# A nanobody against the tyrosine patch of a UPF0102 protein

A tyrosine on a beta strand was the landmark of this site, with a leucine, a proline and a tryptophan offering more nonpolar surface nearby. It belonged to the target, the UPF0102 protein Greene101449_662 from Candidatus Peregrinibacteria.

The target had this sequence: MADHLITGRNGEDVAMRYLLTSGYGLLGRNVRIARDELDLIVYDPVDGVIVFVEVKSRTINDPDFTPLLNFTDDKRACVARAAQRWIADQEKEWGWRIDLVLVAEGKVIDHLKDVNN

The binder, a nanobody, began as: QVQLVESGGGLVQAGGSLRLSCAASGFTSSDNSMRWYRQAPGKEREWVAAINSDGSETYYADSVKGRFTISRDNAKNTVYLQMNSLKPEDTAVYYCNVLILDSNKLIGNYWGQGTQVTVSA

The predicted pose of the binder on its target:
């Protein structure tokens, strides 16, 4: 089977496995809300909040690459709007945050929490 | 009403073993995941191990891999943590946690009261 015919998201799968082995519970993945897509939605039972995780990945680990610099104010606003709509559809008003998980060469290289700042 | 009750803690010498139990009531185990956490004095609560609803997938923190085993008996609605080769740094209050989901919605997040584990040198 040719690898380009597989529709899986390798960086997203790596991030998901990392989150599950860090104590998060999976609530959703690749959730579409209007034109936006939320990569991973997890629950942090220690902090008591829902976490919307944006996954940034590269095939080659470039030491000068900073995915936070590529997480623009416009992208953050889109993720925040989709998150708010997803929260509004829940049966409770849950607390929430946005995290960024950085993946390179098949592993998580950083986890940036609460990237609203 | 969901309740989680941990038991099996105690004082043990380094290298010893303990088996923790978490008895759950007030829900079925059909769409839930169960976890063990621990909290040492002055530290944040940290994740230890997790098991999915049918017990087919288990996960461990690096600090406990090869020493701890999580398992469940769904007929008794109970989760276990077998702790072998205990070290003084395993000293903590151990908490059971369950997340209950239904149709991609979080229904509840529940904690037990904890059970103390003390490992002496």
């Amino acid at each position: 089977m040719a690898d380009h015919l597989i529709t899986g998201r390798n960086g997203e799968d790596v991030a998901m496995r990392y989150l599950l082995t860090s104590g998060y519970g999976l609530l959703g993945r690749n959730v579409r809300i209007a034109r936006d897509e939320l990569d991973l939605i997890v629950y942090d039972p220690v902090d008591g909040v829902i976490v919307f995780v944006e996954v940034k990945s590269r095939t080659i680990n470039d030491p000068d690459f900073t995915p936070l610099l590529n997480f623009t104010d416009d992208k953050r606003a889109c993720v925040a709007r989709a998150a708010q709509r997803w929260i509004a559809d829940q049966e409770k008003e849950w607390g929430w945050r946005i995290d960024l998980v950085l993946v390179a060469e098949g592993k998580v290289i950083d986890h940036l929490k609460d990237v609203n700042n | 009403q969901v309740q989680l009750v941990e038991s099996g803690g105690g004082l043990v010498q380094a290298g010893g073993s303990l088996r923790l139990s978490c008895a759950a009531s007030g829900f079925t185990s059909s769409d839930n995941s169960m976890r063990w956490y621990r909290q040492a004095p002055g530290k944040e609560r940290e994740w230890v191990a997790a098991i999915n609803s049918d017990g087919s997938e288990t996960y461990y923190a690096d600090s406990v891999k090869g020493r701890f085993t999580i398992s469940r008996d769904n007929a008794k609605n109970t989760v276990y943590l077998q702790m072998n080769s205990l070290k003084p740094e395993d000293t903590a209050v151990y908490y059971c946690n369950v997340l209950i989901l239904d149709s991609n919605k979080l229904i509840g997040n529940y904690w037990g009261q904890g059970t103390q584990v003390t490992v002496s040198a």

Every structure here was predicted, and every change in binding was a model's judgment of those structures, with nothing measured. Residues were numbered sequentially along each chain, without an antibody numbering scheme.

At the start, the binder's CDR3 loop gathered Leu99, Leu106 and Asn109 around that tyrosine, target Tyr43. The framework took part too: Tyr37 and Trp111 lay against target Pro45 and Val46, and Trp47 covered target Thr21 through Gly23. Each candidate carried a few swaps made on the reference, meaning the best design so far, and was compared with it.

## Around target Tyr43

The first candidate was N97T/L99F/L106H. In the binder, Asn97 had grazed target Pro45, Leu99 had rested on target Gly25 and Tyr43, and Leu106 had nestled among target Leu27, Tyr43 and Trp94. Computed binding went down sharply. The model could not place the binder with confidence, so there were no new contacts to read. A bulkier ring at 99 or a more polar one at 106 may have suited this nonpolar surface poorly.

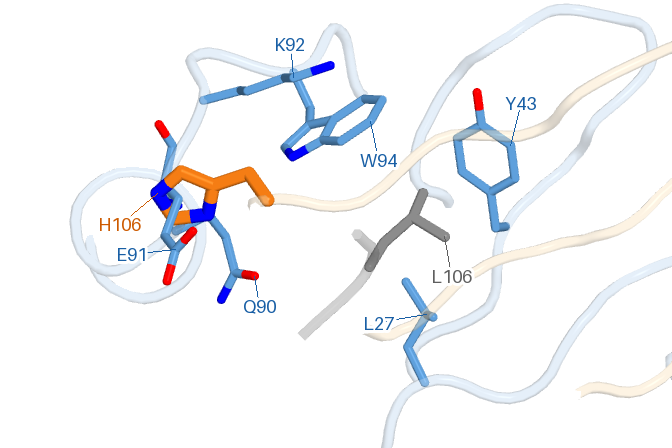
L106H is laid onto the reference pose, with the old side chain gray, the new one orange and target residues, including Leu27, Tyr43 and Trp94, blue. The close-ups each come from a single predicted structure, whose polar contacts are dashed; only those that persist from model to model count as bonds in the text.

R35Y/K105Y replaced two positive residues of the binder. Arg35 in CDR1 had brushed target Tyr24 and Gly25, while Lys105 had hydrogen-bonded to the backbone of target Asp89. The pair was predicted to be strongly deleterious, and no reliable pose emerged. Stiff aromatic rings perhaps could not follow the paths of these long, flexible side chains.

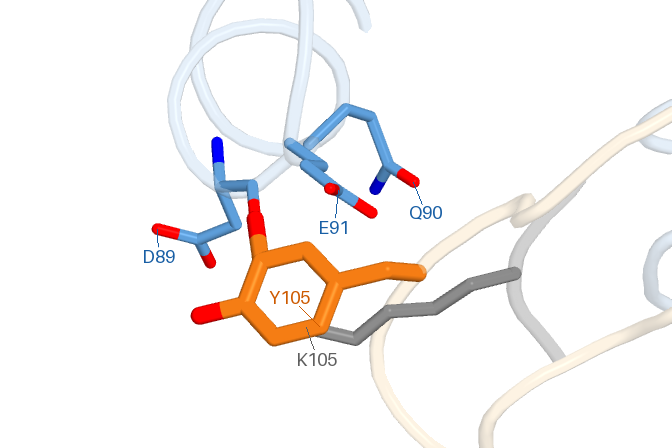
K105Y is shown beside target Asp89, Gln90 and Glu91.

Next came R35T/N109L, changing the same lightly engaged arginine along with binder Asn109, which lay against target Tyr43 and Pro45. This was a far poorer predicted binder, with an uncertain position on the target. Leucine would ordinarily suit a tyrosine and a proline, so its shape may have been awkward here, or the cost may have come from shortening residue 35.

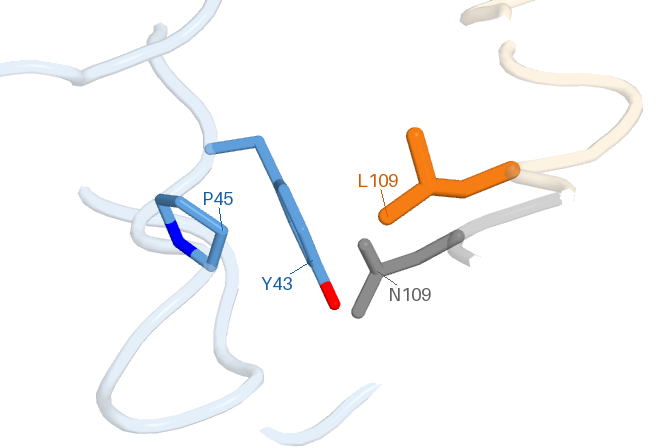
N109L appears with target Tyr43 and Pro45.

L101F/L106G/I107V stayed within CDR3. Leu101 had touched target Leu27, Leu106 had occupied the target's Leu27, Tyr43 and Trp94 patch, and Ile107 had just reached target Lys92. The swaps were predicted to diminish binding greatly, and the complex could not be modelled confidently. Glycine removes the whole side chain and loosens a loop, which made L106G a plausible suspect, though an unproven one.

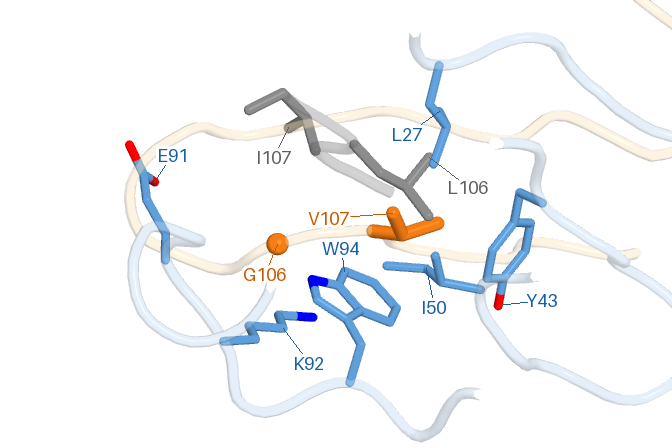
L106G/I107V is overlaid on the reference pose near target Leu27, Tyr43, Lys92 and Trp94.

In R35Q/L99P, the binder exchanged the arginine near target Tyr24 and the leucine on target Gly25 and Tyr43. Computed binding fell steeply, leaving no trustworthy contacts. Proline restricts the backbone and lacks an amide hydrogen, so it may have distorted the base of CDR3.

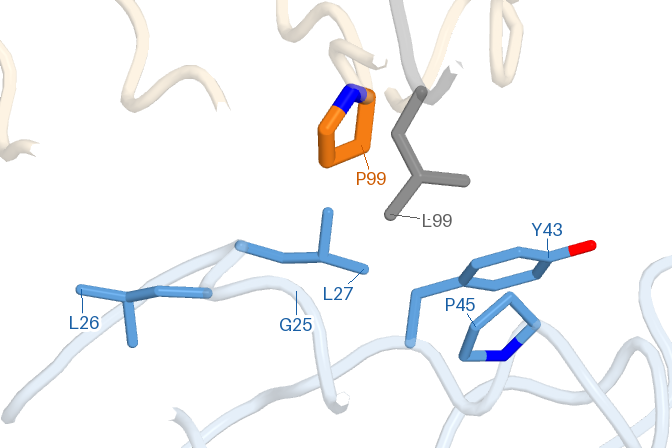
L99P is seen with target Gly25, Leu27, Tyr43 and Pro45.

Y59R/L99I turned that leucine beside target Tyr43 into its isomer and replaced Tyr59 in CDR2, which had leaned on target Thr21. The combination was predicted to be highly deleterious. Without a dependable pose, the cause stayed open: isoleucine branches closer to the backbone, while arginine put a charge where a ring had been.

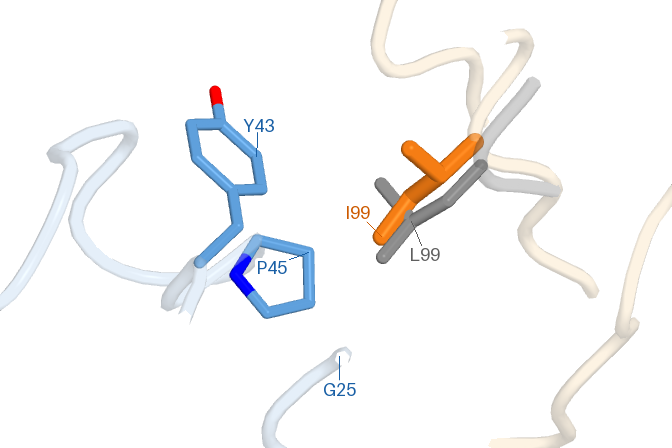
L99I is superimposed on the reference pose beside target Gly25, Tyr43 and Pro45.

L99R/N109L altered two binder residues that both lay against target Tyr43. The candidate was a much poorer predicted binder, and the model settled on no clear arrangement. Burying arginine's charge without an acidic partner would be costly, although the leucine at 109 could also have contributed.

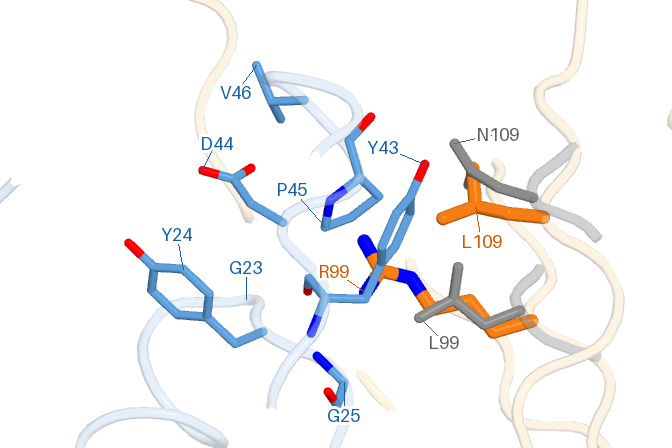
L99R/N109L is set on the reference pose with target Gly23 to Gly25 and Tyr43 to Val46.

## The target's Tyr24 to Leu26 backbone and the Asp89 rim

R35Y/Y59F left CDR3 alone. Binder Arg35 had skimmed target Tyr24 and Gly25, and binder Tyr59 had met target Thr21. Computed binding dropped a long way, and the pose was unreliable. Trading arginine for a broad, uncharged ring was the larger chemical change, but the missing hydroxyl at 59 could not be excused.

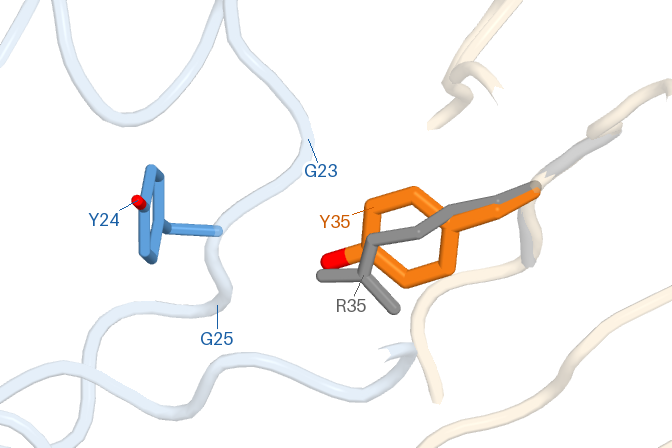
R35Y is placed on the reference pose next to target Gly23, Tyr24 and Gly25.

S33Q/T58I/K105R touched all three binder loops. Ser33 and Thr58 had made no lasting contact, and Lys105 had bonded to the backbone of target Asp89. This set was predicted to boost binding, and it became the reference, with all three swaps carried forward.

The new Gln33 hydrogen-bonded to the backbone of target Leu26, and the binder's unchanged Arg35 gained a bond to the backbone of target Tyr24. Arg105 formed a salt bridge with target Asp89 and lay along target Gln90, while Ile58 stayed out of steady contact. Glutamine's longer reach and arginine's pairing with an acid were both reasonable explanations, and their shares could not be separated.

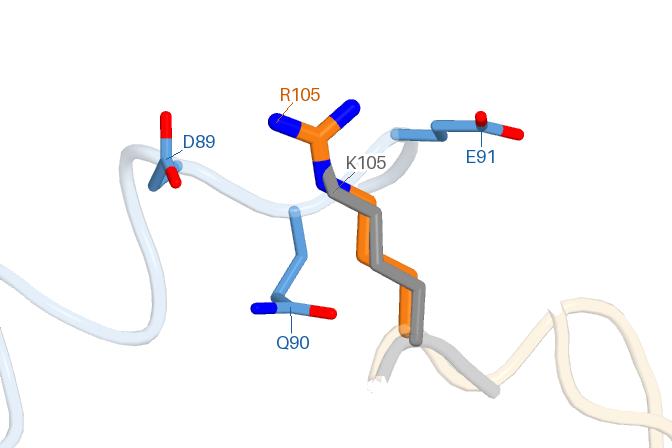
K105R is shown with target Asp89, Gln90 and Glu91.

On this new reference came L99S/I107P. Binder Leu99 had pressed on target Tyr43, and Ile107 had made glancing contact with target Glu91 and Trp94. The swaps were predicted to diminish binding severely, and no convincing complex resulted. Serine may have left the tyrosine uncovered, or proline may have bent the loop next to binder Leu106.

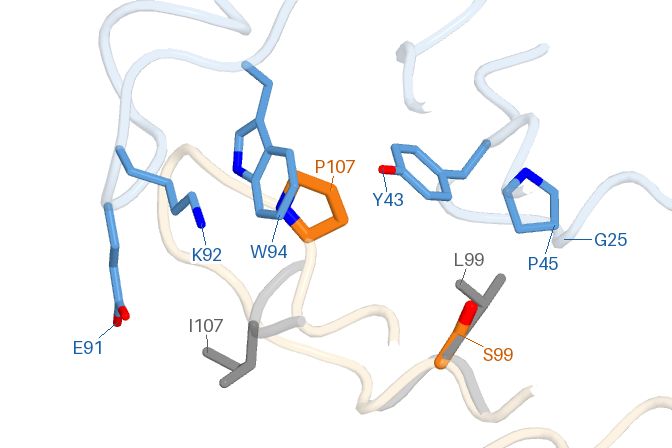
L99S/I107P is laid onto the reference pose near target Tyr43, Glu91 and Trp94.

Q33G/I58T/R105K restored two starting residues and removed the side chain at 33. Gln33 had bonded to target Leu26, Ile58 had lacked a steady partner, and Arg105 had paired with target Asp89. Computed binding went down.

Gly33 made no lasting contact, and Lys105 returned to the backbone of target Asp89. Binder Arg35 and Trp111 lost their hydrogen bonds to the backbones of target Tyr24 and Pro45, respectively, although binder Leu99 regained target Gly25. This supported the value of the polar contacts, again without singling one out.

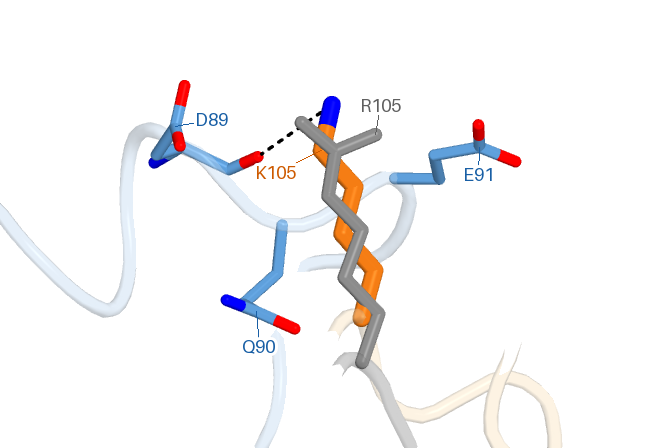
R105K appears beside target Asp89, Gln90 and Glu91.

With R35N/N97D, the binder replaced the arginine bonded to target Tyr24 and the asparagine at the fringe of target Pro45. The result was a far poorer predicted binder. Asn35 only brushed target Gly23, and Asp97 remained marginal at Pro45. Hydrogen bonds from binder Gln33 to target Leu26 and from binder Asn109 to target Pro45 also vanished. Asparagine was probably too short to stand in for arginine, and a negative charge beside the proline may have added a penalty.

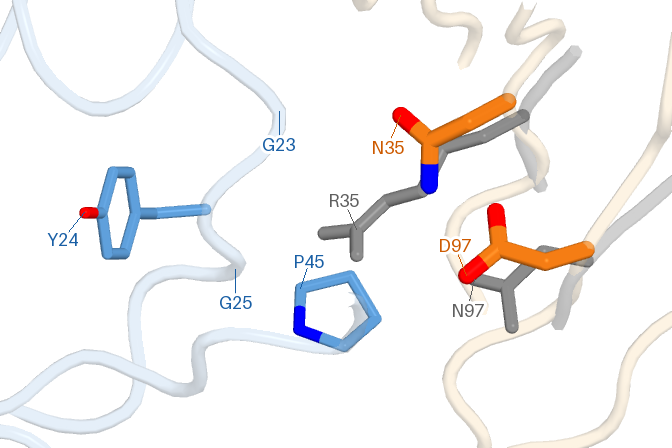
R35N/N97D is drawn with target Gly23, Tyr24, Gly25 and Pro45.

## CDR3 and its neighbors along target Leu27, Pro45 and Trp94

L99N/L101F changed the binder leucine on target Tyr43 and another that, in this reference, only skirted target Leu26 and Leu27. It was predicted to be very deleterious, and the model gave no firm placement. A polar amide at 99 may have covered the tyrosine poorly, with the larger ring at 101 another possible burden.

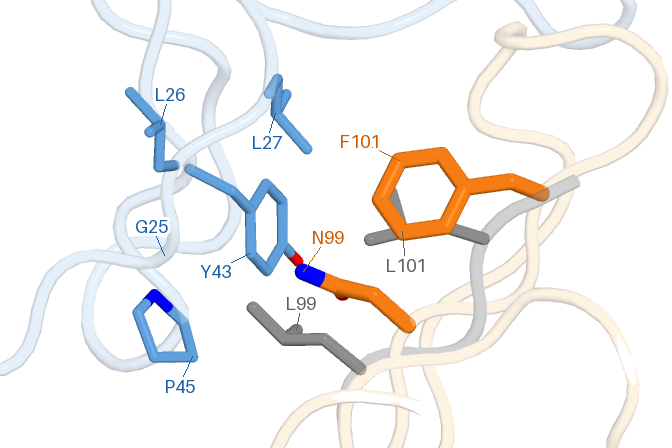
L99N/L101F is shown among target Gly25, Leu26, Leu27, Tyr43 and Pro45.

D102S/N109A trimmed two CDR3 side chains. Asp102 had no regular contact, whereas Asn109 had rested on target Tyr43 and Pro45 and bonded to the proline's backbone. Computed binding went up, and both swaps joined the reference.

Ala109 kept only the contact with target Tyr43, and Ser102 found no steady partner. Binder Trp111 even lost its hydrogen bond to target Pro45 and its contact with target Val46. The contacts therefore did not explain the gain. Alanine may have been cheaper to bury than an amide, or removing the charge at 102 may have helped the loop.

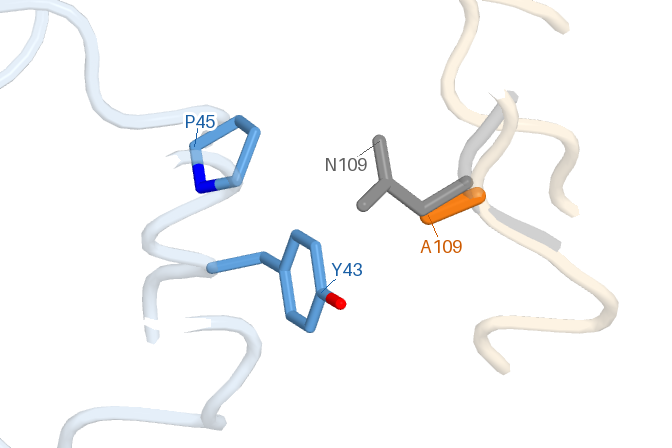
N109A is seen against target Tyr43 and Pro45.

Q33N/L106I shortened the binder glutamine bonded to target Leu26 and reshaped Leu106. That leucine had sat among target Leu27, Tyr43 and Trp94, with its own backbone hydrogen-bonded to target Gln90. Together the swaps were predicted to diminish binding sharply.

Asn33 lost steady contact, and binder Arg35 let go of the backbone of target Tyr24. Ile106 still touched target Leu27 and Trp94 but met Ile50 in place of Tyr43. Both swaps preserved chemical character, which suggested that length or branching mattered here.

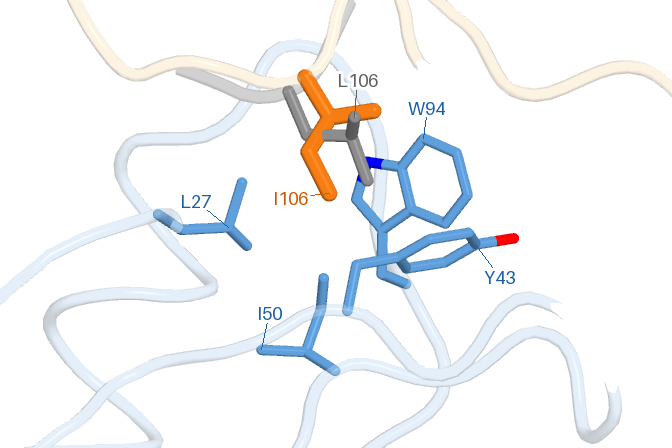
L106I is shown amid target Leu27, Tyr43, Ile50 and Trp94.

Q33Y/G108L enlarged two binder residues, the glutamine at the backbone of target Leu26 and a glycine just within reach of target Trp94. Computed binding plunged, and no pose could be trusted. Tyrosine may have been unable to mimic the amide's bond, and leucine may have crowded a spot that needed glycine's small size or flexibility.

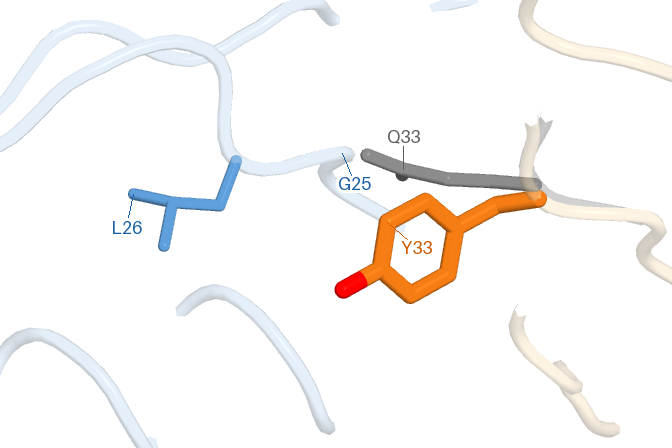
Q33Y is overlaid on the reference pose by target Gly25 and Leu26.

## From the target's Thr21 helix across to Tyr43

Y59G/L106Q addressed opposite sides of the interface. Binder Tyr59 had covered target Leu20 and Thr21, while Leu106 had filled the target's Leu27, Tyr43 and Trp94 patch. The candidate was a poorer predicted binder.

Gly59 scarcely reached target Thr21. Gln106 turned to lie along target Gln90 and Glu91, hydrogen-bonding to the backbones of target Asp89 and Glu91. Binder Leu99 picked up target Gly25 and Leu27 as Leu101 lost the latter, and the backbone of binder Arg105 bonded to target Gln90. The new polar bonds apparently did not repay the nonpolar contact given up.

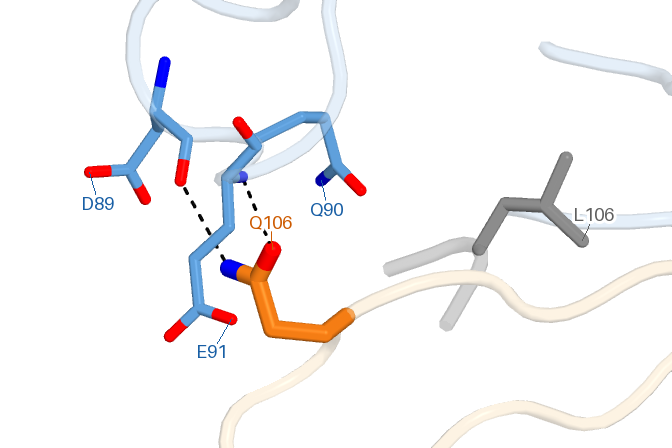
L106Q appears with target Asp89, Gln90 and Glu91, with the reference binder laid onto the new pose.

In Y59F/L101F/N104Y, the outgoing binder residues were Tyr59 on target Leu20 and Thr21, Leu101 on target Leu27, and Asn104 at the edge of target Leu27 and Trp86. The trio was predicted to be strongly deleterious.

Phe59 no longer held steady contact, Phe101 stayed on target Leu27, and Tyr104 merely grazed that leucine. Binder Trp111 recovered its bond to target Pro45. The hydroxyl at 59 may have helped seat the ring, but a candidate with glycine there had fared less badly, so the added CDR3 bulk was also suspect.

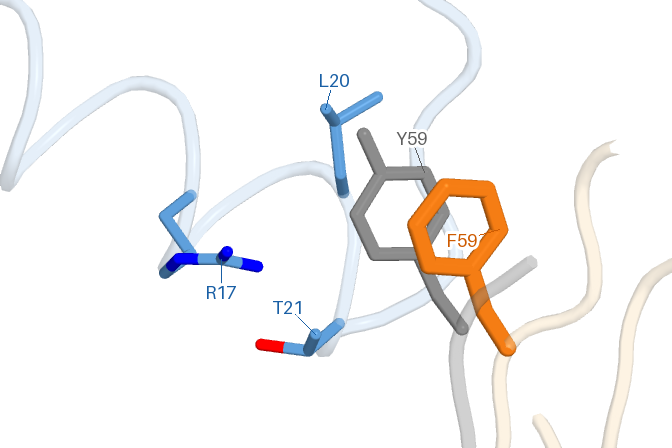
Y59F is drawn beside target Arg17, Leu20 and Thr21.

Q33G/L99Y/L106T replaced the binder's link to target Leu26, its leucine on target Tyr43, and the leucine spanning target Leu27, Tyr43 and Trp94. Computed binding went far down, with no credible pose to inspect. Lost reach at 33, crowding at 99 and an underfilled patch at 106 were all possible causes.

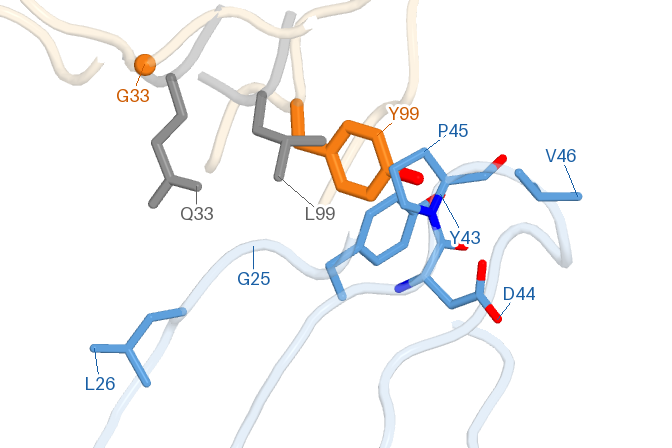
Q33G/L99Y is superimposed on the reference pose near target Gly25, Leu26, Tyr43 and Pro45.

## The whole interface

The best design overall carried S33Q/T58I/D102S/K105R/N109A. It was a far better predicted binder than the start, and its interface was modelled with moderate confidence.

Its sequence was: QVQLVESGGGLVQAGGSLRLSCAASGFTSSDNQMRWYRQAPGKEREWVAAINSDGSEIYYADSVKGRFTISRDNAKNTVYLQMNSLKPEDTAVYYCNVLILSSNRLIGAYWGQGTQVTVSA

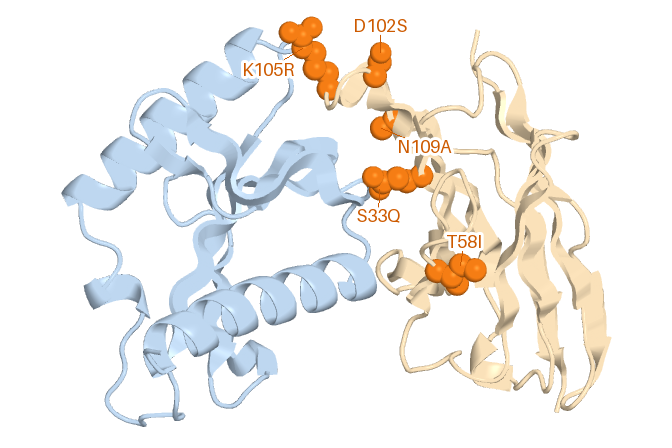
The whole complex shows the target in pale blue and the binder in pale orange, with side chains that differ from the start as orange spheres.

What did this target want? At the center, the predictions favored binder leucines at 99 on target Tyr43, at 101 on target Leu27, and at 106 among target Leu27, Tyr43 and Trp94, with a small alanine at 109. Around them they favored long polar side chains: Gln33 and Arg35 reaching the target backbone at Leu26 and Tyr24, and Arg105 pairing with target Asp89. Binder Tyr59 covered target Leu20 and Thr21. The framework aromatics Tyr37, Trp47 and Trp111 completed the surface but were never varied.

The predictions disfavored every candidate that replaced binder Arg35, Tyr59, Leu99, Leu101 or Leu106, even with a close relative, and every one that exchanged Gln33 for something shorter or aromatic. Candidates with proline in CDR3 or leucine at 108 or 109 also fared badly. Because swaps always came in groups, these were patterns and could not convict any single residue. They pointed toward keeping the shape of the leucine core and surrounding it with side chains long enough to reach the target's backbone and its acidic rim.